Researcher: A glutamate on a surface loop, next to a leucine and just ahead of a short helix, marks this site on UDP-N-acetylmuramate-L-alanine ligase from Bacteroidota. The binder is an antibody Fv, numbered sequentially along each chain.

Target: MDFSKVKSVYFIGIGGIGMSALARYFKANGYAVAGYDRAQTVLIDELQKEGIEICFEDELALISDVYKNPLSTLVVYTPAVSLEHEQLCYFSSHSFTIKKRSEVLGLLTCRKKGICVAGTHGKTTISTMVLIC

Starting design: VH: QVQLQESGPGLVQPSQSLSITCTVSGFSSSFQVDHWVRQSPGKGLEWLGVIAQNGLEYYNAAFISRLSISKDNSKSQVFFKMNSLQTNDTAIYFCVRKDVPYKDKQYWGQGTLVTVSA VL: DVLMTQTPLSLPVSLGDQASISCRSSQTSDSSDAPKYFEWYLQKPGQSPKLLIYKVSKRASGVPDRFSGSGSGTDFTLKISRVEAADLGVYYCFQLPSELYTFGGGTKLEIK

The two are predicted to dock like this:
Amino acid sequence: MDFSKVKSVYFIGIGGIGMSALARYFKANGYAVAGYDRAQTVLIDELQKEGIEICFEDELALISDVYKNPLSTLVVYTPAVSLEHEQLCYFSSHSFTIKKRSEVLGLLTCRKKGICVAGTHGKTTISTMVLIC
Amino acid sequence: QVQLQESGPGLVQPSQSLSITCTVSGFSSSFQVDHWVRQSPGKGLEWLGVIAQNGLEYYNAAFISRLSISKDNSKSQVFFKMNSLQTNDTAIYFCVRKDVPYKDKQYWGQGTLVTVSA
Amino acid sequence: DVLMTQTPLSLPVSLGDQASISCRSSQTSDSSDAPKYFEWYLQKPGQSPKLLIYKVSKRASGVPDRFSGSGSGTDFTLKISRVEAADLGVYYCFQLPSELYTFGGGTKLEIK
Repeated sequence: MDFSKVKSVYFIGIGGIGMSALARYFKANGYAVAGYDRAQTVLIDELQKEGIEICFEDELALISDVYKNPLSTLVVYTPAVSLEHEQLCYFSSHSFTIKKRSEVLGLLTCRKKGICVAGTHGKTTISTMVLIC
Repeated sequence: QVQLQESGPGLVQPSQSLSITCTVSGFSSSFQVDHWVRQSPGKGLEWLGVIAQNGLEYYNAAFISRLSISKDNSKSQVFFKMNSLQTNDTAIYFCVRKDVPYKDKQYWGQGTLVTVSA
Repeated sequence: DVLMTQTPLSLPVSLGDQASISCRSSQTSDSSDAPKYFEWYLQKPGQSPKLLIYKVSKRASGVPDRFSGSGSGTDFTLKISRVEAADLGVYYCFQLPSELYTFGGGTKLEIK
């Protein structure tokens, strides 16, 4: 995938501390951001108030069309989600770029060195995302 | 009917590597997720790892340093390799296929006994 | 670290009795699908495990309606309303409680 063409990021397991920090980073940097999590939590409520669309069922119909273009959508998943998860399987079978949280952190530190703190929410979020290439 | 067959060495000496091939035959759905599970006296069933058709994989943390799972979709085969075997790795090793979408379609091999002994 | 605690370890019954088997997960604060991907298996002697229940409460094809699964949060239960000889064996729960798929320790259902 040509990362210069990424316009949208879809998160499977968006409600984890590390995953939500990445979601906030991409949102603050002008990407369309949405995701899935199993349940409403305080953290999920905060993300929704920040304008991030979040669904709570693994149904394909709940993925907005913005996130169904394999040329411009990056999919980020957490190992806390089953590989039998229907949305994850959809992306896996349709040639989307799918990355773990750690792989995305690696890509950001190499491509975005010197911008690692830009547009993030709160000090905790910033410290979670600061890594050295 | 979908069938899974594990093929392994039977007997392995301590410190050696274990390789098992799972061969899948019969009709299968469009997307598959393959698990590896073992069963030993006293520990019951133990999940080891999983690989999806597109190569996504999870590993049990207790085994991740010495375990790898790979596959060849063109041959309908899944490969299990574990290094540095010890006697407490003696177990029956199963491959398990789960079809997607997630429902009750899953298939277990008969299992292959691996004995680790000098 | 996540543990799957399955109780009891051994469950002696008479035929026709109701049986109840429990699993409890020590769930972490991270996002998890454990409540959605909870399963029960039966393993009879000399056989591979067979799926009984998936998605907490859905019976697999061919499983009699005397088997029922329930639960929410971290606590899950399998019930057998009237035990038959064909139900004897070892029961396992299975889920993805955090970052790893995990089996419970097993429950041997046996005749008194």

How do they meet?

Modeller: All the structures and binding outcomes here are computed, not measured. That glutamate, target Glu84, takes hydrogen bonds from heavy His35 and light Tyr101, with heavy Lys98 alongside. The heavy chain covers target Leu83 and the helix bearing Cys89 and Ser92, while light CDR1 reaches target Tyr36, Arg38 and Asp58.

Researcher: The first trial puts leucine in place of light Ser31. Is it tolerated without loss of predicted affinity?

Modeller: Yes, predicted affinity is about the same. This CDR1 serine only grazes target Ala80, and leucine finds no lasting partner. The starting design remains the parent, the best so far.

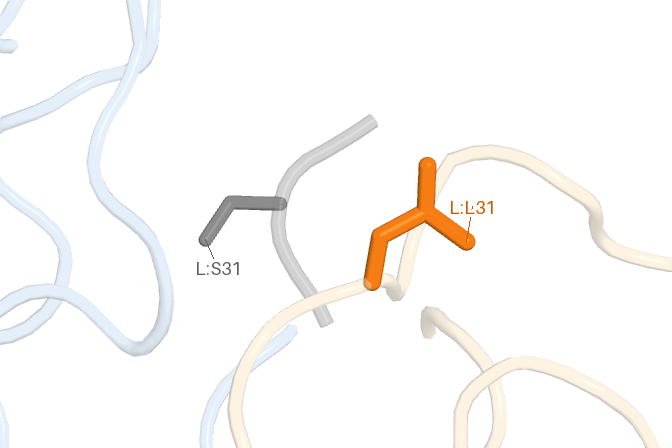
Leucine in place of light Ser31, with the old side chain gray, the new orange, and target residues, blue elsewhere, too distant to draw. These views use one predicted model apiece and draw its polar contacts as dashes; the text goes by what most predictions agree on, which may be fewer bonds.

Researcher: Do glutamate in place of light Asp33 and phenylalanine in place of light Ser98 make the modelled association less stable?

Modeller: No, modelled stability hardly moves. Light position 33 loses its hydrogen bond and packing with target Tyr36, while the CDR3 phenylalanine rests against target Ala80. These may cancel, or both may matter little. Neither is kept.

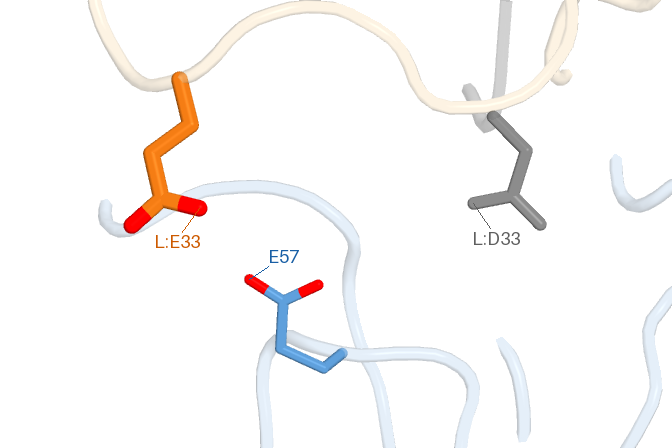
Glutamate in place of light Asp33, with target Glu57.

Researcher: Take threonine in place of light Tyr37, valine in place of light Leu96 and glycine in place of light Ser98. Bad news for predicted binding?

Modeller: Yes, predicted binding suffers, and the parent stays. The tyrosine hydrogen-bonds to target Asp58 and lies against target Ser82, whereas the other two residues only skim the loop. Its loss is a plausible cause, but the variant cannot be placed reliably enough to tell.

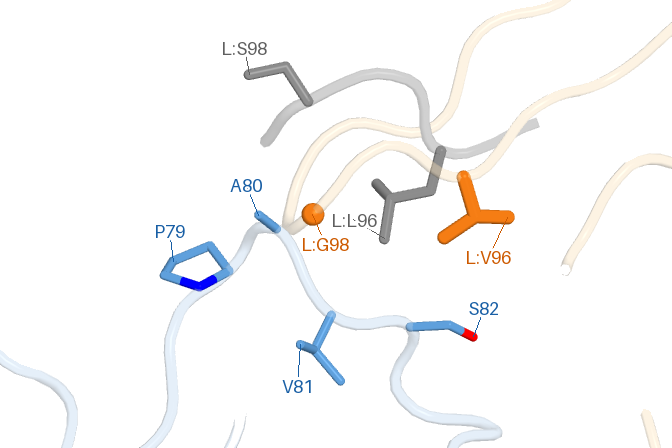
Glycine in place of light Ser98 and valine in place of light Leu96, overlaid on the parent's pose beside target Pro79 to Ser82.

Researcher: Tighter or looser in the prediction with leucine in place of heavy Tyr58 and arginine in place of light Ser98?

Modeller: Looser, as predicted here, so both are dropped. The CDR2 tyrosine covers target Pro79 and Leu83 and hydrogen-bonds to the target Val81 backbone. Leucine cannot make that bond, and arginine might crowd the loop, but the variant's position is uncertain, so both explanations are inferences.

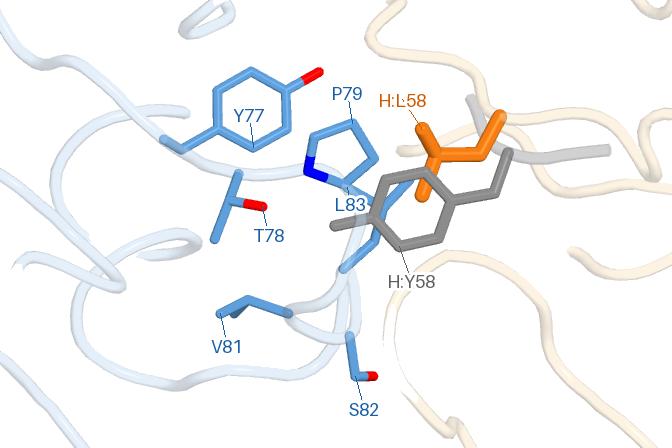
Leucine in place of heavy Tyr58, near target Pro79, Val81 and Leu83.

Researcher: Are arginine in place of heavy Lys98, arginine in place of heavy Tyr102 and tryptophan in place of light Tyr37 predicted to strengthen or weaken binding?

Modeller: They are predicted to weaken it greatly, and none is kept. In the parent, heavy Lys98 meets target Glu84, light Tyr37 meets target Asp58 and Ser82, and heavy Tyr102 has no stable contact. Larger side chains may not fit around the loop, though no trustworthy structure emerges to show it.

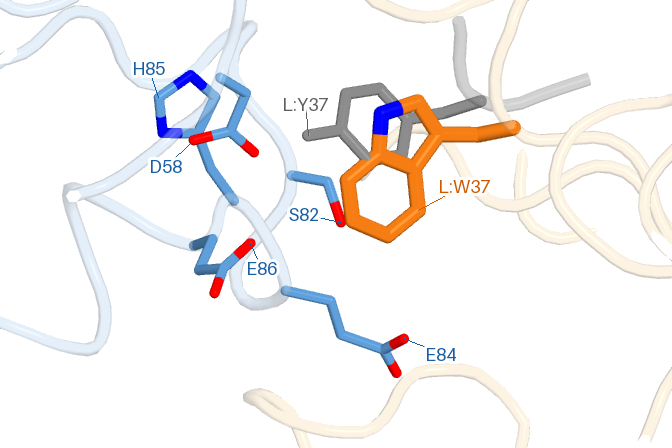
Tryptophan in place of light Tyr37, near target Asp58, Ser82 and Glu84.

Researcher: Would leucine in place of heavy Phe31, phenylalanine in place of heavy Tyr58 and isoleucine in place of light Leu96 hurt the computed grip?

Modeller: Yes, computed binding weakens, and the parent stands. Heavy Phe31 lies along target Cys89, Ser92 and Ser93, and phenylalanine at heavy 58 lacks the hydroxyl that reaches target Val81. With three changes and an unresolved binding arrangement, the cause stays open.

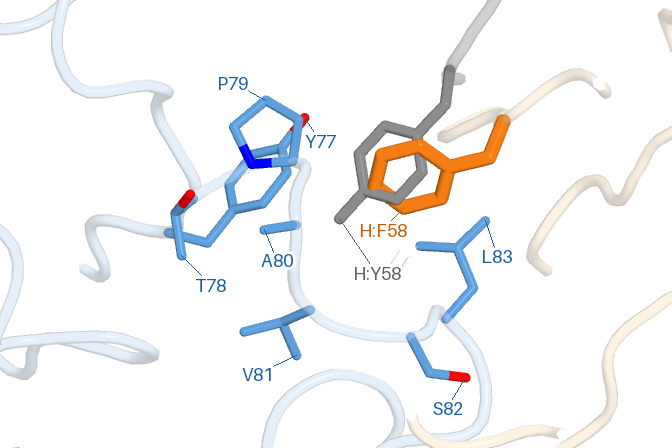
Phenylalanine in place of heavy Tyr58, near target Pro79, Val81 and Leu83.

Researcher: Does predicted affinity survive arginine in place of heavy Lys103, glutamate in place of light Asp33 and serine in place of light Leu96?

Modeller: Yes, and predicted affinity even improves. Where the heavy CDR3 lysine has no regular partner, arginine forms a salt bridge with target Glu86 and a hydrogen bond to the target Glu84 backbone. Light Ser96 replaces a glancing contact with hydrogen bonds to target Glu84 and, through its own backbone, target Ser82. Light Glu33 bonds to the backbone of target Asp58, though close to its like charge, and light Ser32 and Lys36 lose hydrogen bonds. New donors probably suit this acidic stretch, but no change is isolated. All three enter the new parent.

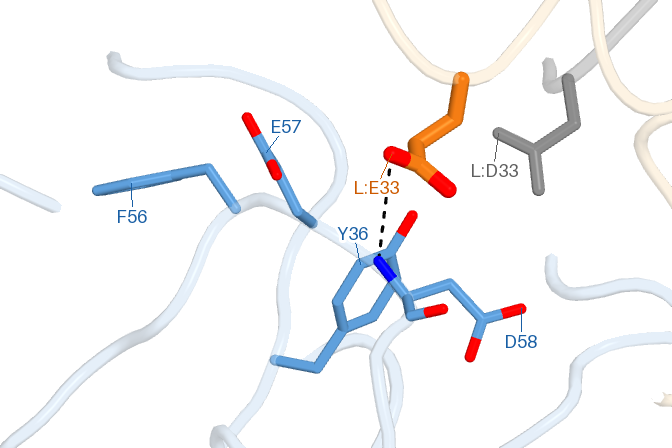
Glutamate in place of light Asp33, with target Tyr36, Phe56, Glu57 and Asp58.

Researcher: Do leucine in place of heavy Ala52 and threonine in place of heavy Glu57 destabilize the modelled complex?

Modeller: No, the modelled association becomes more stable. Alanine scarcely reaches target Leu83 and Ser92, while leucine nestles against both and target Leu88. Heavy position 57 only brushes target Leu83 either way. Filling a hydrophobic gap is the likelier explanation, despite some lost packing by heavy Val33 and Tyr58, although removing a negative charge could also help. Both changes carry forward.

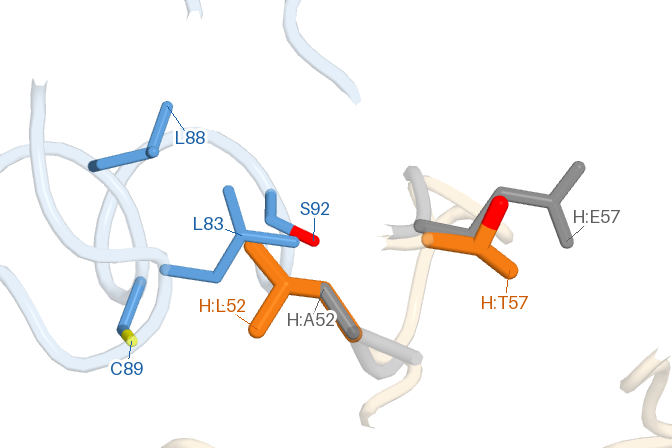
Leucine in place of heavy Ala52 and threonine in place of heavy Glu57, with target Leu83, Leu88, Cys89 and Ser92.

Researcher: Is isoleucine in place of heavy Phe31 predicted to strengthen or weaken binding?

Modeller: It is predicted to strengthen it. In this parent, the CDR1 ring touches target Leu60, Cys89, Tyr90 and His94, and isoleucine retains all but Leu60. No added contact explains the gain; perhaps a compact, branched side chain sits more comfortably against the helix. This variant becomes the parent.

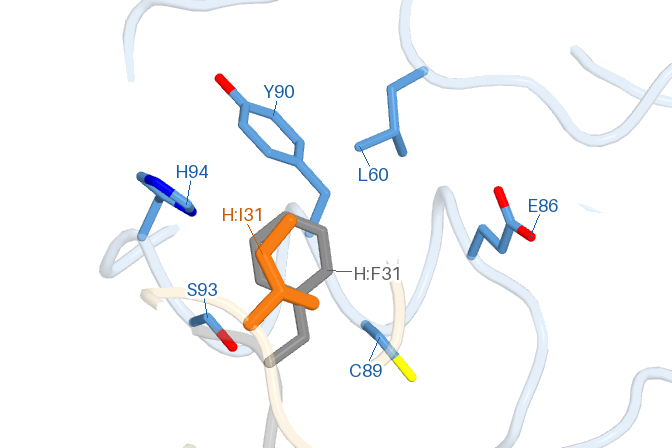
Isoleucine in place of heavy Phe31, near target Leu60, Cys89, Tyr90 and His94.

Researcher: Tighter or looser predicted binding after histidine in place of heavy Lys98 and threonine in place of light Ser32?

Modeller: Much looser in the prediction, so neither stays. Lysine's salt bridge with target Glu84 becomes a hydrogen bond from histidine, which is usually uncharged. Threonine loses serine's bond to the target Arg38 backbone, and heavy Gln53 and Asn54 lose their bonds to target Ser92. The missing charge may matter most, but the losses come together.

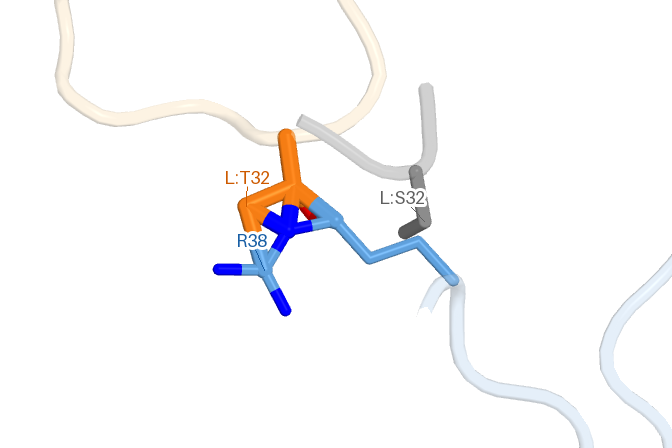
Threonine in place of light Ser32, with target Arg38.

Researcher: Are aspartate in place of light Ser98 and glycine in place of light Glu99 expected to strengthen or weaken binding?

Modeller: They are expected to weaken it, and the parent stays. Aspartate gains a salt bridge with target Arg38 but gives up serine's bond to the target Ala80 backbone and its fit against Ala80 and Val81. Light position 99 is marginal before and after, though glycine may loosen CDR3. A new salt bridge does not guarantee a net gain.

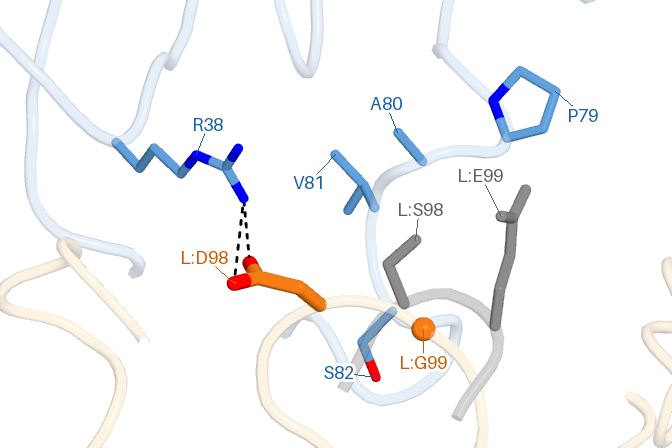
Aspartate in place of light Ser98 and glycine in place of light Glu99, with target Arg38 and Pro79 to Ser82.

Researcher: Would glutamate in place of heavy Thr57 and glycine in place of light Ser32 hurt the modelled grip?

Modeller: Yes, modelled binding weakens, and both are discarded. The restored glutamate, like threonine, hardly meets target Leu83, while glycine loses the hydrogen bond to the target Arg38 backbone. That loss, extra flexibility or the returning charge could be responsible.

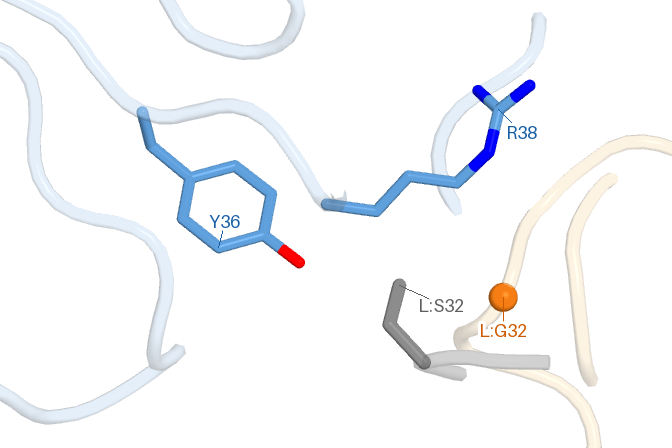
Glycine in place of light Ser32, with target Tyr36 and Arg38.

Researcher: Is tryptophan in place of light Tyr101 tolerated without loss of predicted affinity?

Modeller: No, predicted affinity falls sharply. This CDR3 tyrosine hydrogen-bonds to target Ser82 and the target Leu83 backbone. Tryptophan leans on target Ser82 and Glu84 but makes neither bond, suggesting that the loop needs a well-placed hydroxyl more than a larger ring. Tyrosine stays.

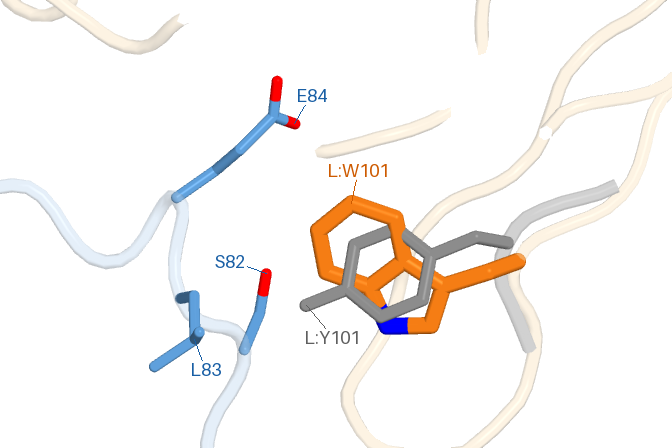
Tryptophan in place of light Tyr101, with target Ser82, Leu83 and Glu84.

Researcher: Do proline in place of heavy Ser30, asparagine in place of light Lys58 and alanine in place of light Ser96 make the computed association less stable?

Modeller: Yes, computed stability drops, so the parent is unchanged. Proline preserves the backbone bond to target Ser93, and light position 58 has no persistent contact either way. Alanine keeps the backbone bond to target Ser82 but lacks the hydroxyl for target Glu84, and light Ser98 loses its bond to target Ala80. That points to the alanine without isolating it.

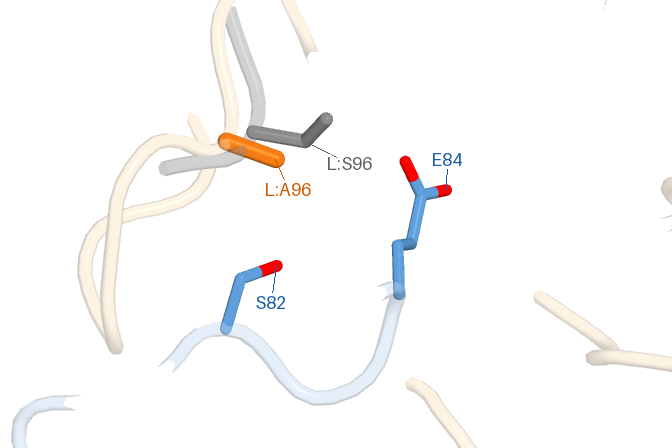
Alanine in place of light Ser96, with target Ser82 and Glu84.

Researcher: Is arginine in place of heavy Lys98, on its own, bad news for predicted binding?

Modeller: Yes, predicted binding suffers. Both residues press against target Glu84 and form a salt bridge with it, so their own contacts do not explain the result. Heavy Gln53 loses a hydrogen bond to target Ser93, possibly because the bulkier arginine shifts the fit. Lysine stays.

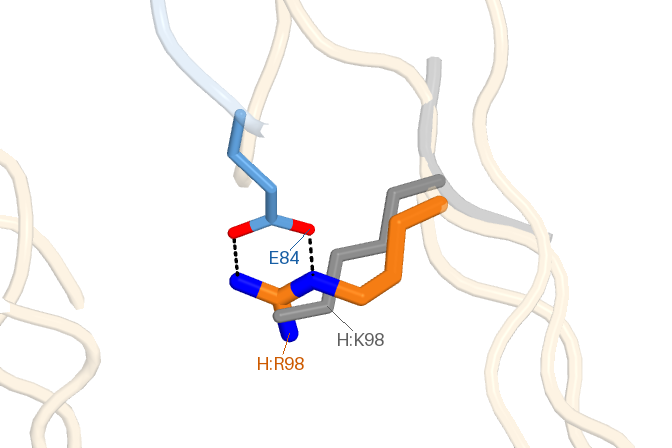
Arginine in place of heavy Lys98, with target Glu84.

Researcher: Tighter or looser in the prediction with isoleucine in place of heavy Leu56?

Modeller: Neither, really: predicted binding is about level. Isoleucine keeps leucine's contact with target Tyr77 and adds target Leu83 and Ile98, but light Tyr101 loses its bond to target Ser82, which may offset the extra packing. Leucine is retained.

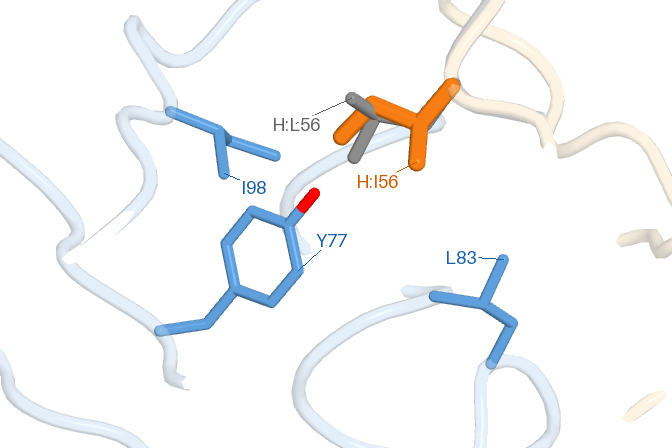
Isoleucine in place of heavy Leu56, with target Tyr77, Leu83 and Ile98.

Researcher: Which design is best overall?

Modeller: The one carrying heavy Ile31, Leu52, Thr57 and Arg103 with light Glu33 and Ser96. It is predicted to bind far better than the start, with a confidently modelled interface.

Final design: VH: QVQLQESGPGLVQPSQSLSITCTVSGFSSSIQVDHWVRQSPGKGLEWLGVILQNGLTYYNAAFISRLSISKDNSKSQVFFKMNSLQTNDTAIYFCVRKDVPYRDKQYWGQGTLVTVSA VL: DVLMTQTPLSLPVSLGDQASISCRSSQTSDSSEAPKYFEWYLQKPGQSPKLLIYKVSKRASGVPDRFSGSGSGTDFTLKISRVEAADLGVYYCFQSPSELYTFGGGTKLEIK

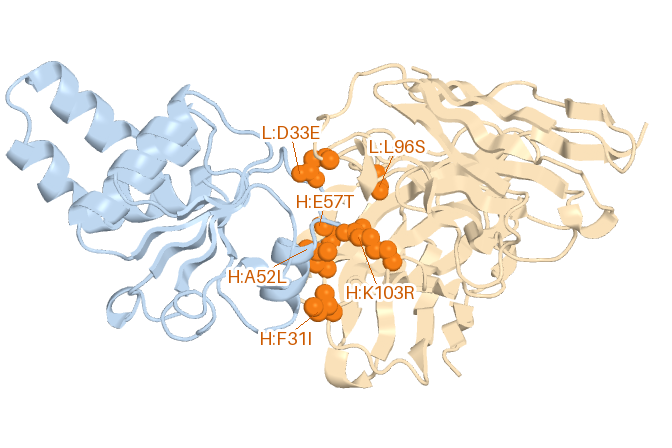
The whole final complex, with the target pale blue, the binder pale orange and side chains that differ from the start as orange spheres.

Researcher: What does this target want from a binder?

Modeller: The predictions favor closely fitted polar partners around target Ser82 to Glu86: lysine at heavy 98, histidine at heavy 35, arginine at heavy 103, and the hydroxyls of light Ser96 and Tyr101. Beside them, they favor hydrophobic cover for target Leu83 from heavy Val50, Leu52 and Tyr58, and isoleucine at heavy 31 against the helix. Serines at light 32 and 98 hold the target backbone, with light Tyr37 against the central loop, though support for these comes from combined changes.

The clearest things to avoid are tryptophan at light 101 and arginine at heavy 98, each predicted to weaken binding alone despite resembling the residue it replaces. The predictions also disfavor combinations that remove the charge facing target Glu84 or strip away the hydroxyls that bond to the target's loops.